# Shaping a minibinder for a muconolactone isomerase domain

The starting design was a helical minibinder of 83 residues, set against a muconolactone isomerase domain-containing protein from unclassified candidate division Zixibacteria.

Target sequence: MFYAIIEHRIIDPENVEDLGWLMNVLLEKLAQIKFLMQKGVIKSHWAFKGGHGCISVLEVKDEKELNQILAEMPVDETMIKREIFPLTTLEEAIDNLSRNIIQV

Starting binder: SFREDFEALLDAAGSASEEEAYRRAEAFIRKYPEEELSEEEKDFLRMIKAYKLGLRLKKESGEAGFRERIEKRARLRRKLGLD

Backbone model:
């Protein structure tokens, strides 16, 4: 099953101490993203210009595996806002449209 | 090369102990003096310097202190409607 995940960072460092901690979190996140890309779980990853967010396409077995992967990420709702969109193929989308069209 | 060493350090950030990651960050900074780097490489070096600072701060003040500050800030933002 495929999912699109959009993340936006909702915190900014207020001092050099916060920056140090934030950079630790960010590097751990980048390492995990790299690992998941190498495993084929993250199919593509794109950073937004301006450095405040990203979009990723994941392939997982089901929603349970998705939630487990997200729970293991070194970020949470205090640091980011996350949006999750289940995806399908163009072929399935066309099939769904065909089934829903009333015959004229 | 700079790129190869940076990639190895990124891998260590995901898997190594904090002490090992600190040692690797120190070695990286010593190996690549800022004066000899491109502007892009300088940005990456600055990231590693901040990362090293964060590892020291985590050891000195504990992760709980940082998490508590972030959680408190998030609660205040929700209370003020800034989310």
């Amino acid at each position: 099953m495929f999912y699109a995940i959009i993340e936006h960072r909702i915190i900014d460092p207020e001092n050099v101490e916060d920056l140090g901690w934030l950079m630790n979190v960010l590097l751990e996140k980048l390492a995990q993203i790299k690992f998941l890309m190498q495993k084929g779980v993250i199919k593509s990853h794109w950073a937004f210009k301006g450095g405040h967010g990203c979009i990723s396409v994941l392939e997982v077995k089901d929603e349970k595996e998705l939630n487990q992967i997200l729970a293991e990420m070194p970020v949470d709702e205090t640091m980011i806002k996350r949006e999750i969109f289940p995806l399908t193929t163009l072929e399935e989308a066309i099939d769904n449209l065909s089934r829903n069209i009333i015959q004229v | 090369s700079f790129r190869e060493d940076f990639e190895a350090l990124l891998d260590a950030a995901g898997s190594a102990s904090e002490e090992e990651a600190y040692r690797r960050a120190e070695a990286f900074i010593r190996k690549y003096p800022e004066e000899e780097l491109s502007e892009e490489e300088k940005d990456f070096l600055r990231m590693i310097k901040a990362y090293k600072l964060g590892l020291r701060l985590k050891k000195e003040s504990g992760e709980a202190g940082f998490r508590e500050r972030i959680e408190k800030r998030a609660r205040l933002r929700r209370k003020l409607g800034l989310d």

The binder's first helix lay against target Leu27, Leu30 and Ala31, and its third followed the target's helical stretch from Val16 to Leu27. Its fourth met target Trp21, the acidic Glu14, Glu17 and Asp18, and nearby loops. All structures, and the effects of every sequence change, were computed rather than measured.

## Round 1

Leu55Glu with Lys58Ala and Arg69Gln was worth a look, because it greatly impaired predicted binding. Leu55 had touched target Asn24, Lys58 had rested on target Trp21, and Arg69 had formed salt bridges with target Glu17 and Asp18. The variant could not be placed reliably. Removing positive charges while adding a negative one probably suited this acidic surface poorly.

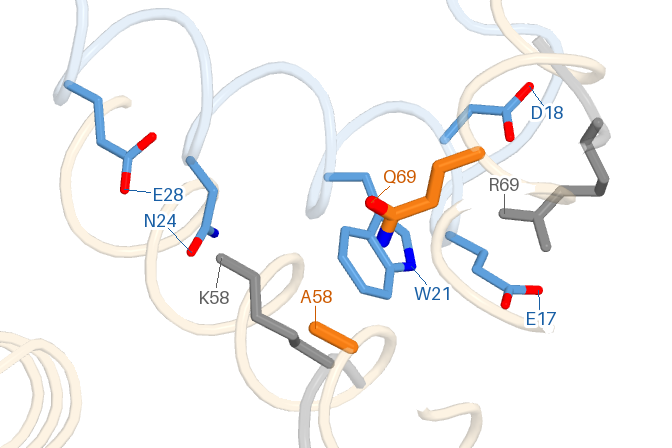
Arg69Gln and Lys58Ala overlaid on the earlier pose, with old side chains gray, new ones orange, and target Glu17, Asp18, Trp21, Asn24 and Glu28 blue. In every panel, a dashed line is a polar contact in that particular model; the text goes by what most predictions agree on, which may be fewer bonds.

## Round 2

With Ala50Phe and Ala74Phe in place, the binder was predicted to bind better, and both were carried forward. Phe50, in helix 3, kept alanine's contacts with target Leu19 and Met23. Phe74, in helix 4, kept target Thr78 and also reached Ile10 and Glu77. The rings plausibly buried more nonpolar surface, though their contributions could not be separated.

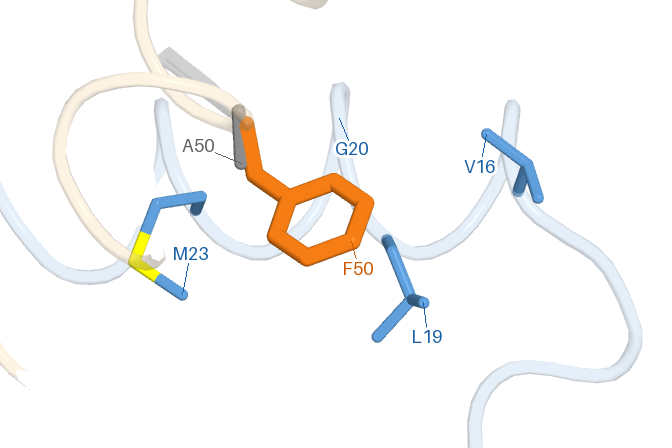
Ala50Phe beside target Val16, Leu19, Gly20 and Met23.

## Round 3

Taken as a pair, Phe50Ile and Phe66Ala gave much weaker predicted binding than the running best. Phe50 had covered target Leu19 and Met23, while Phe66 had leaned on target Trp21. No dependable binding arrangement emerged without these rings, suggesting that the smaller replacements left hydrophobic surface poorly covered.

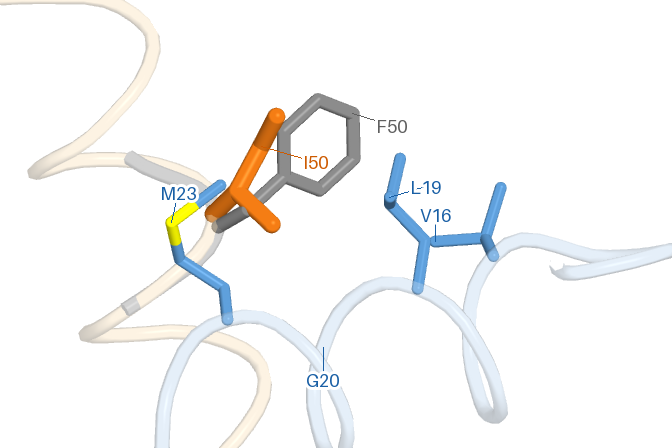
Phe50Ile beside target Val16, Leu19, Gly20 and Met23.

## Round 4

Leu10Val, Arg77Ile and Asp83Asn, applied to the running best, yielded a looser binder in the prediction. Leu10 had nestled against target Leu27, Leu30 and Ala31, Arg77 had only grazed target Ile10, and Asp83 had lacked a steady partner. The variant's placement was uncertain, so its contacts could not explain the loss.

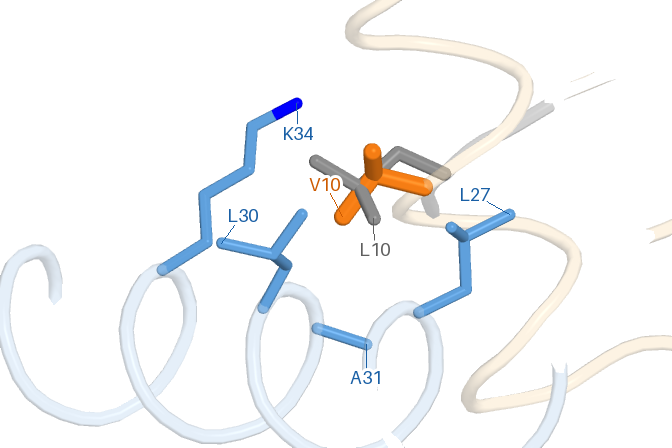
Leu10Val with target Leu27, Leu30, Ala31 and Lys34.

## Round 5

For Leu10Val with Tyr51Met, the predicted outcome was a large loss of affinity. Besides shortening the helix 1 side chain, this pair removed a helix 3 ring that had lain across target Met23, Asn24 and Leu27. Tyr51 had also made a backbone hydrogen bond to that asparagine. No trustworthy pose remained, perhaps because flexible methionine could not replace a broad, flat ring.

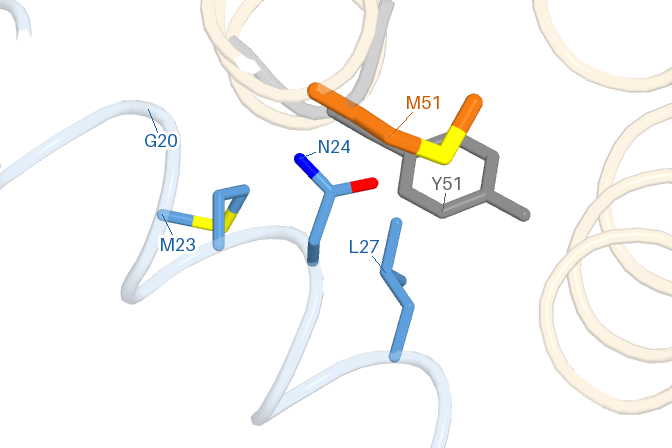
Tyr51Met with target Gly20, Met23, Asn24 and Leu27.

## Round 6

The Phe74Lys and Arg77Thr variant was dropped, as it was predicted to bind worse. Lys74 touched target Ile11 instead of Ile10, Glu77 and Thr78, and Thr77 lost arginine's faint contact with target Ile10. A charged, flexible chain probably fitted these loops less well than a ring, although the mutations were not separated.

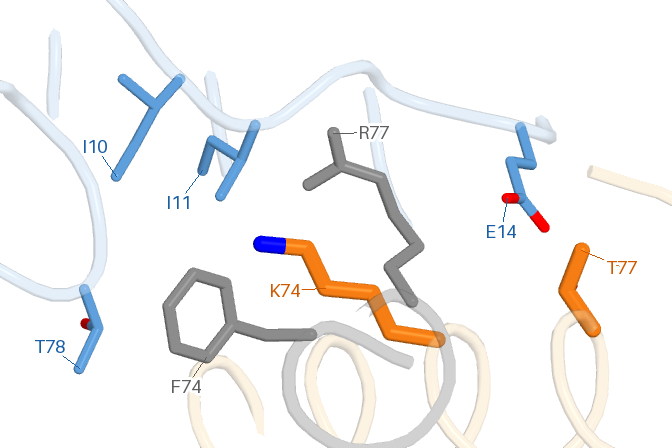
Phe74Lys and Arg77Thr near target Ile10, Ile11, Glu14 and Thr78, with the old binder overlaid on the new pose.

## Round 7

Leu10Val with Phe66Tyr merited a look, because it improved predicted binding, and both were kept. Phe66 had simply rested on target Trp21, whereas Tyr66 lay against target Glu17 and Trp21 and hydrogen-bonded to their backbone. Val10 retained target Leu30 and Ala31 but lost Leu27.

The binder also shifted. Its Phe50 reached target Val16, and its Ile70 reached target Glu17 and Trp21. Binder Leu57 and Lys58 left that tryptophan, and binder Glu7 lost a salt bridge to target Lys34. Tyrosine's hydroxyl offered a plausible, unproven reason for the gain. Valine, present in earlier losing variants, was evidently tolerable in this combination.

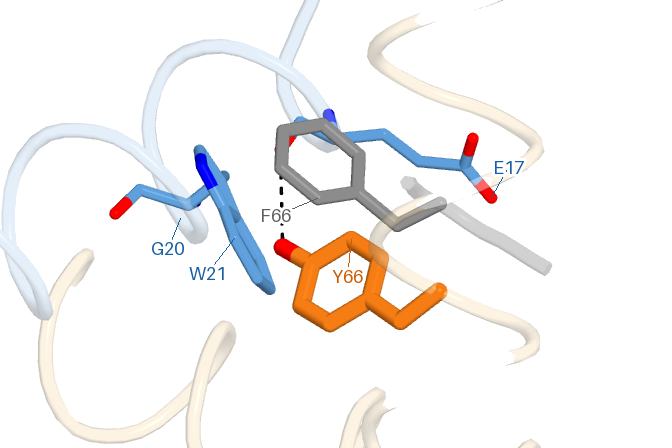
Phe66Tyr near target Glu17, Gly20 and Trp21, with the old binder overlaid on the new pose.

## Round 8

With Arg67Leu and Arg73Tyr in place, the binder was expected to bind far worse. In helix 4, Arg67 had lain against target Trp21, and Arg73 had paired with target Glu17 and Asp18. The variant found no convincing position, possibly because neutral tyrosine could not sustain those salt bridges.

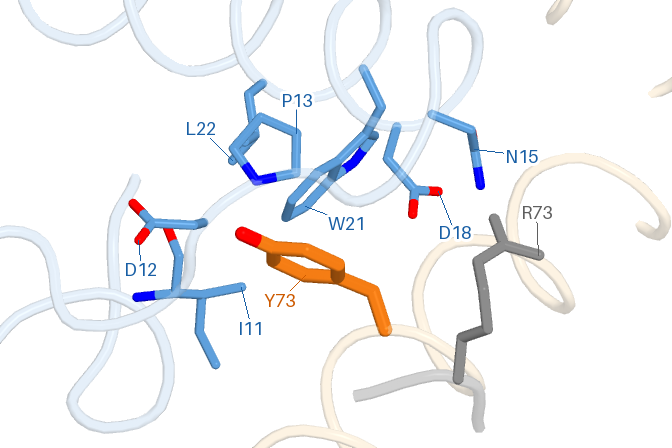
Arg73Tyr among target residues including Ile11, Asn15, Asp18 and Trp21.

## Round 9

Taken together, Val10Tyr, Arg67Ile and Arg78Leu left modelled binding far weaker than that of the running best. Val10 had contacted target Leu30 and Ala31, Arg67 target Trp21, and Arg78 target Thr78. Tyrosine may have crowded helix 1, or branched isoleucine may have fitted the tryptophan poorly, but no reliable structure was available to decide.

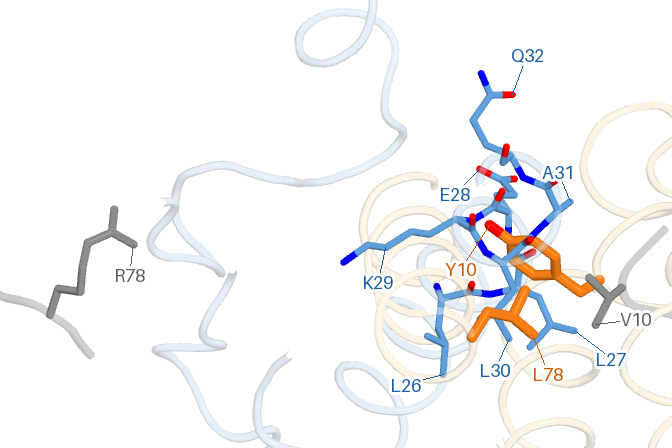
Val10Tyr and Arg78Leu overlaid on the earlier pose, with target Leu26 through Gln32.

## Round 10

Tyr51His, Tyr66Trp and Arg78Leu, applied together, yielded a much looser binder in the prediction. His51 hydrogen-bonded to target Asn24 and kept Leu27, but lost Met23. Trp66 stayed on target Trp21 without tyrosine's backbone hydrogen bonds, and both it and binder Ile70 lost target Glu17. Leu78 left target Thr78 and merely brushed Ile10. Aromatic character alone apparently did not reproduce what the tyrosines had supplied.

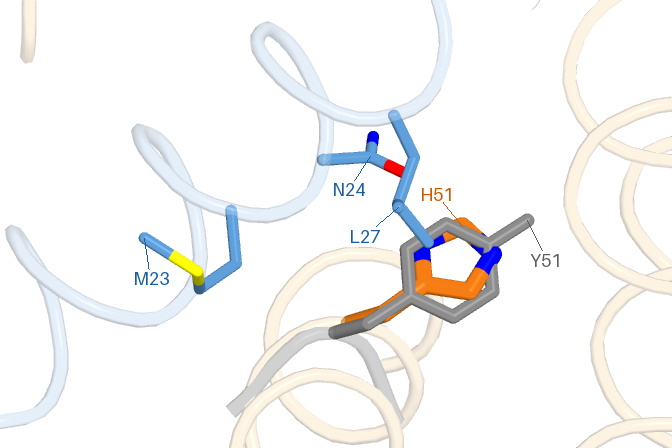
Tyr51His beside target Met23, Asn24 and Leu27.

## Round 11

For Asp11Trp with Arg73Phe, the computed outcome was a steep fall in affinity. Asp11 had formed a salt bridge with target Lys34, as had Arg73 with target Glu17 and Asp18. Bulky neutral rings could preserve neither charge pairing, which may explain why the variant had no well-defined pose.

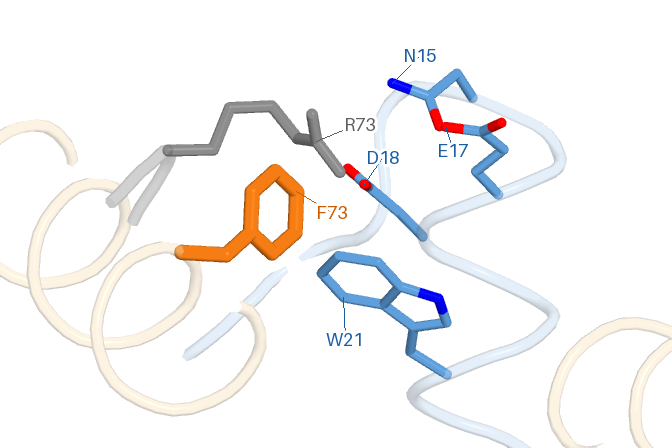
Arg73Phe beside target Asn15, Glu17, Asp18 and Trp21.

## Round 12

The Glu7Trp, Val10Phe and Phe74Leu variant was set aside, with far worse predicted binding. Glu7 had skimmed target Lys34, Val10 had sat against target Leu30 and Ala31, and Phe74 had by then settled on target Ile11 and Asp18. The new arrangement was uncertain. As in round 9, a ring at binder position 10 accompanied a large loss, consistent with limited room there.

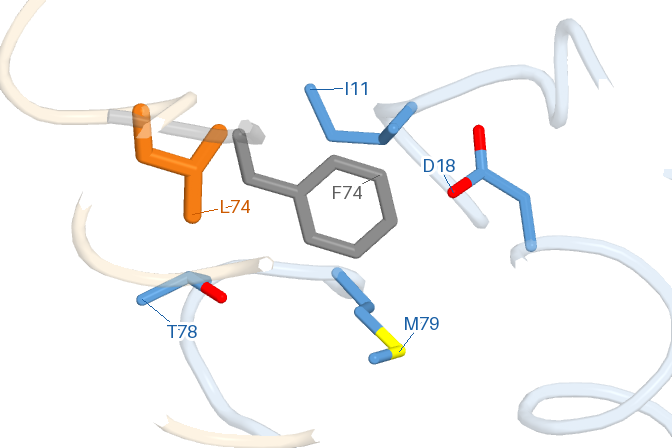
Phe74Leu overlaid on the earlier pose, with target Ile11, Asp18, Thr78 and Met79.

## Round 13

Arg67Lys with Ile70Val and Asp83Asn deserved a look, because it improved predicted binding, and this variant became the running best. Lys67 stayed on target Trp21, Val70 kept that residue while exchanging target Glu17 for Asp18, and Asn83 went from grazing target Ile10 to resting on Ile11.

Elsewhere, binder Lys58 gained a hydrogen bond to target Asn24 and a salt bridge with Glu28, although binder Glu18 also came near that acid. These conservative mutations may together have let the surfaces settle more closely.

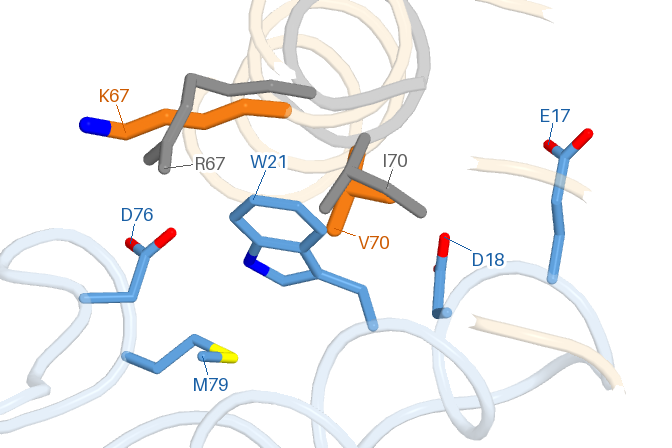
Ile70Val and Arg67Lys with target Glu17, Asp18, Trp21, Asp76 and Met79.

## Round 14

With Gly65Ala, Arg69Lys and Glu71Gln in place, predicted binding was about the same, and the running best stood. Binder position 65 had no steady contact before or after, and Lys69 preserved the salt bridge to target Glu17. Gln71 kept target Thr78 but lost both the repulsion and the packing with target Asp76, effects that may have cancelled.

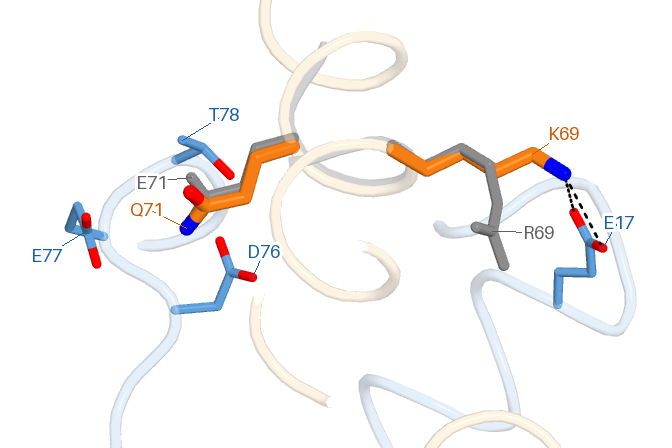
Glu71Gln and Arg69Lys with target Glu17, Asp76, Glu77 and Thr78.

## Round 15

Taken as a whole, the Glu63Ile and Arg69Phe variant was expected to bind far less tightly than the running best. Ile63 lost target Trp21, while Phe69 met that ring and gave up the salt bridge to target Glu17. The pose shifted, bringing binder Leu57 and Lys58 onto the tryptophan and binder Tyr66 onto target Val25. Hydrogen bonds from Lys58 to target Asn24 and from Tyr66 to the target's Glu17 backbone disappeared. The added packing seemingly could not repay the lost polar contacts.

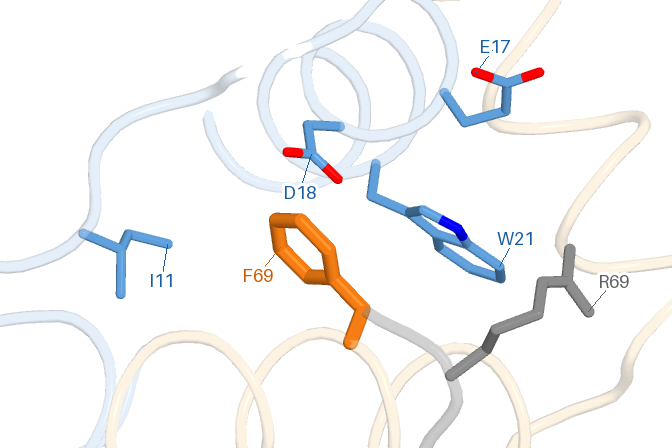
Arg69Phe near target Ile11, Glu17, Asp18 and Trp21.

## Round 16

Gly54Arg and Leu57Met, applied to helix 3, yielded far weaker predicted binding. Gly54 had sat just within reach of target Gly20 and Asn24, and Leu57 had touched target Glu17. The variant could not be positioned with confidence. Glycines allow helices to approach closely, so arginine may have wedged these apart.

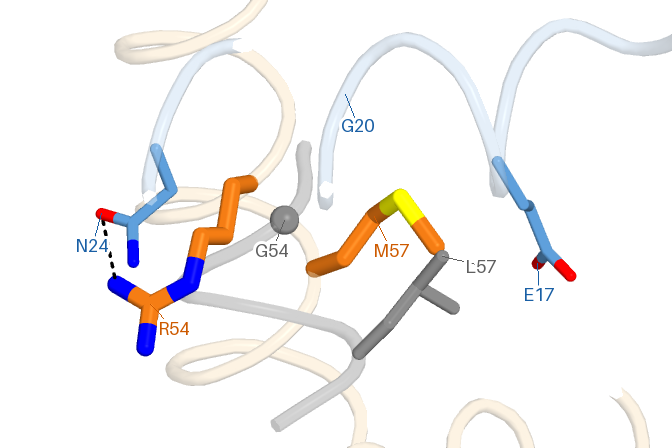
Gly54Arg and Leu57Met beside target Glu17, Gly20 and Asn24.

## The final design and the target's preferences

The best design came from round 13 and was predicted to bind far better than the start, with a confidently modelled interface. It carried Leu10Val, Ala50Phe, Phe66Tyr, Arg67Lys, Ile70Val, Ala74Phe and Asp83Asn.

Final binder: SFREDFEALVDAAGSASEEEAYRRAEAFIRKYPEEELSEEEKDFLRMIKFYKLGLRLKKESGEAGYKERVEKRFRLRRKLGLN

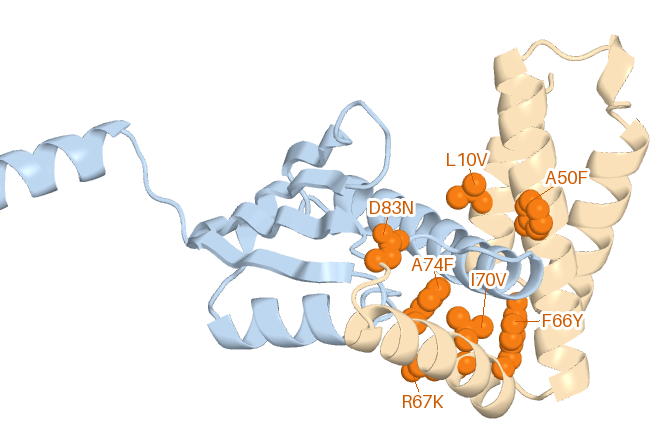
The final complex, with the target pale blue, the binder pale orange and the side chains that differ from the start as orange spheres.

Because mutations always came in groups, preferences at single positions remained inferences. The predictions favored an aromatic binder face: Phe50 on target Val16, Leu19 and Met23; Tyr51 on target Met23, Asn24 and Leu27; and Phe74 on target Ile11, Pro13, Asp18 and Met79. Around target Trp21, they favored binder Tyr66, which combined packing with hydrogen bonds to the target backbone, supported by Lys67 and compact Val70.

They also favored complementary charges, with binder Arg73 facing target Glu17 and Asp18, arginine or lysine at 69 facing target Glu17, Lys58 facing target Glu28, and Asp11 facing target Lys34. The changes to avoid, by these predictions, were trading those charges for neutral side chains, giving up the favored rings, and adding bulk at binder positions 10 and 54, where a modest aliphatic residue and glycine, respectively, served better.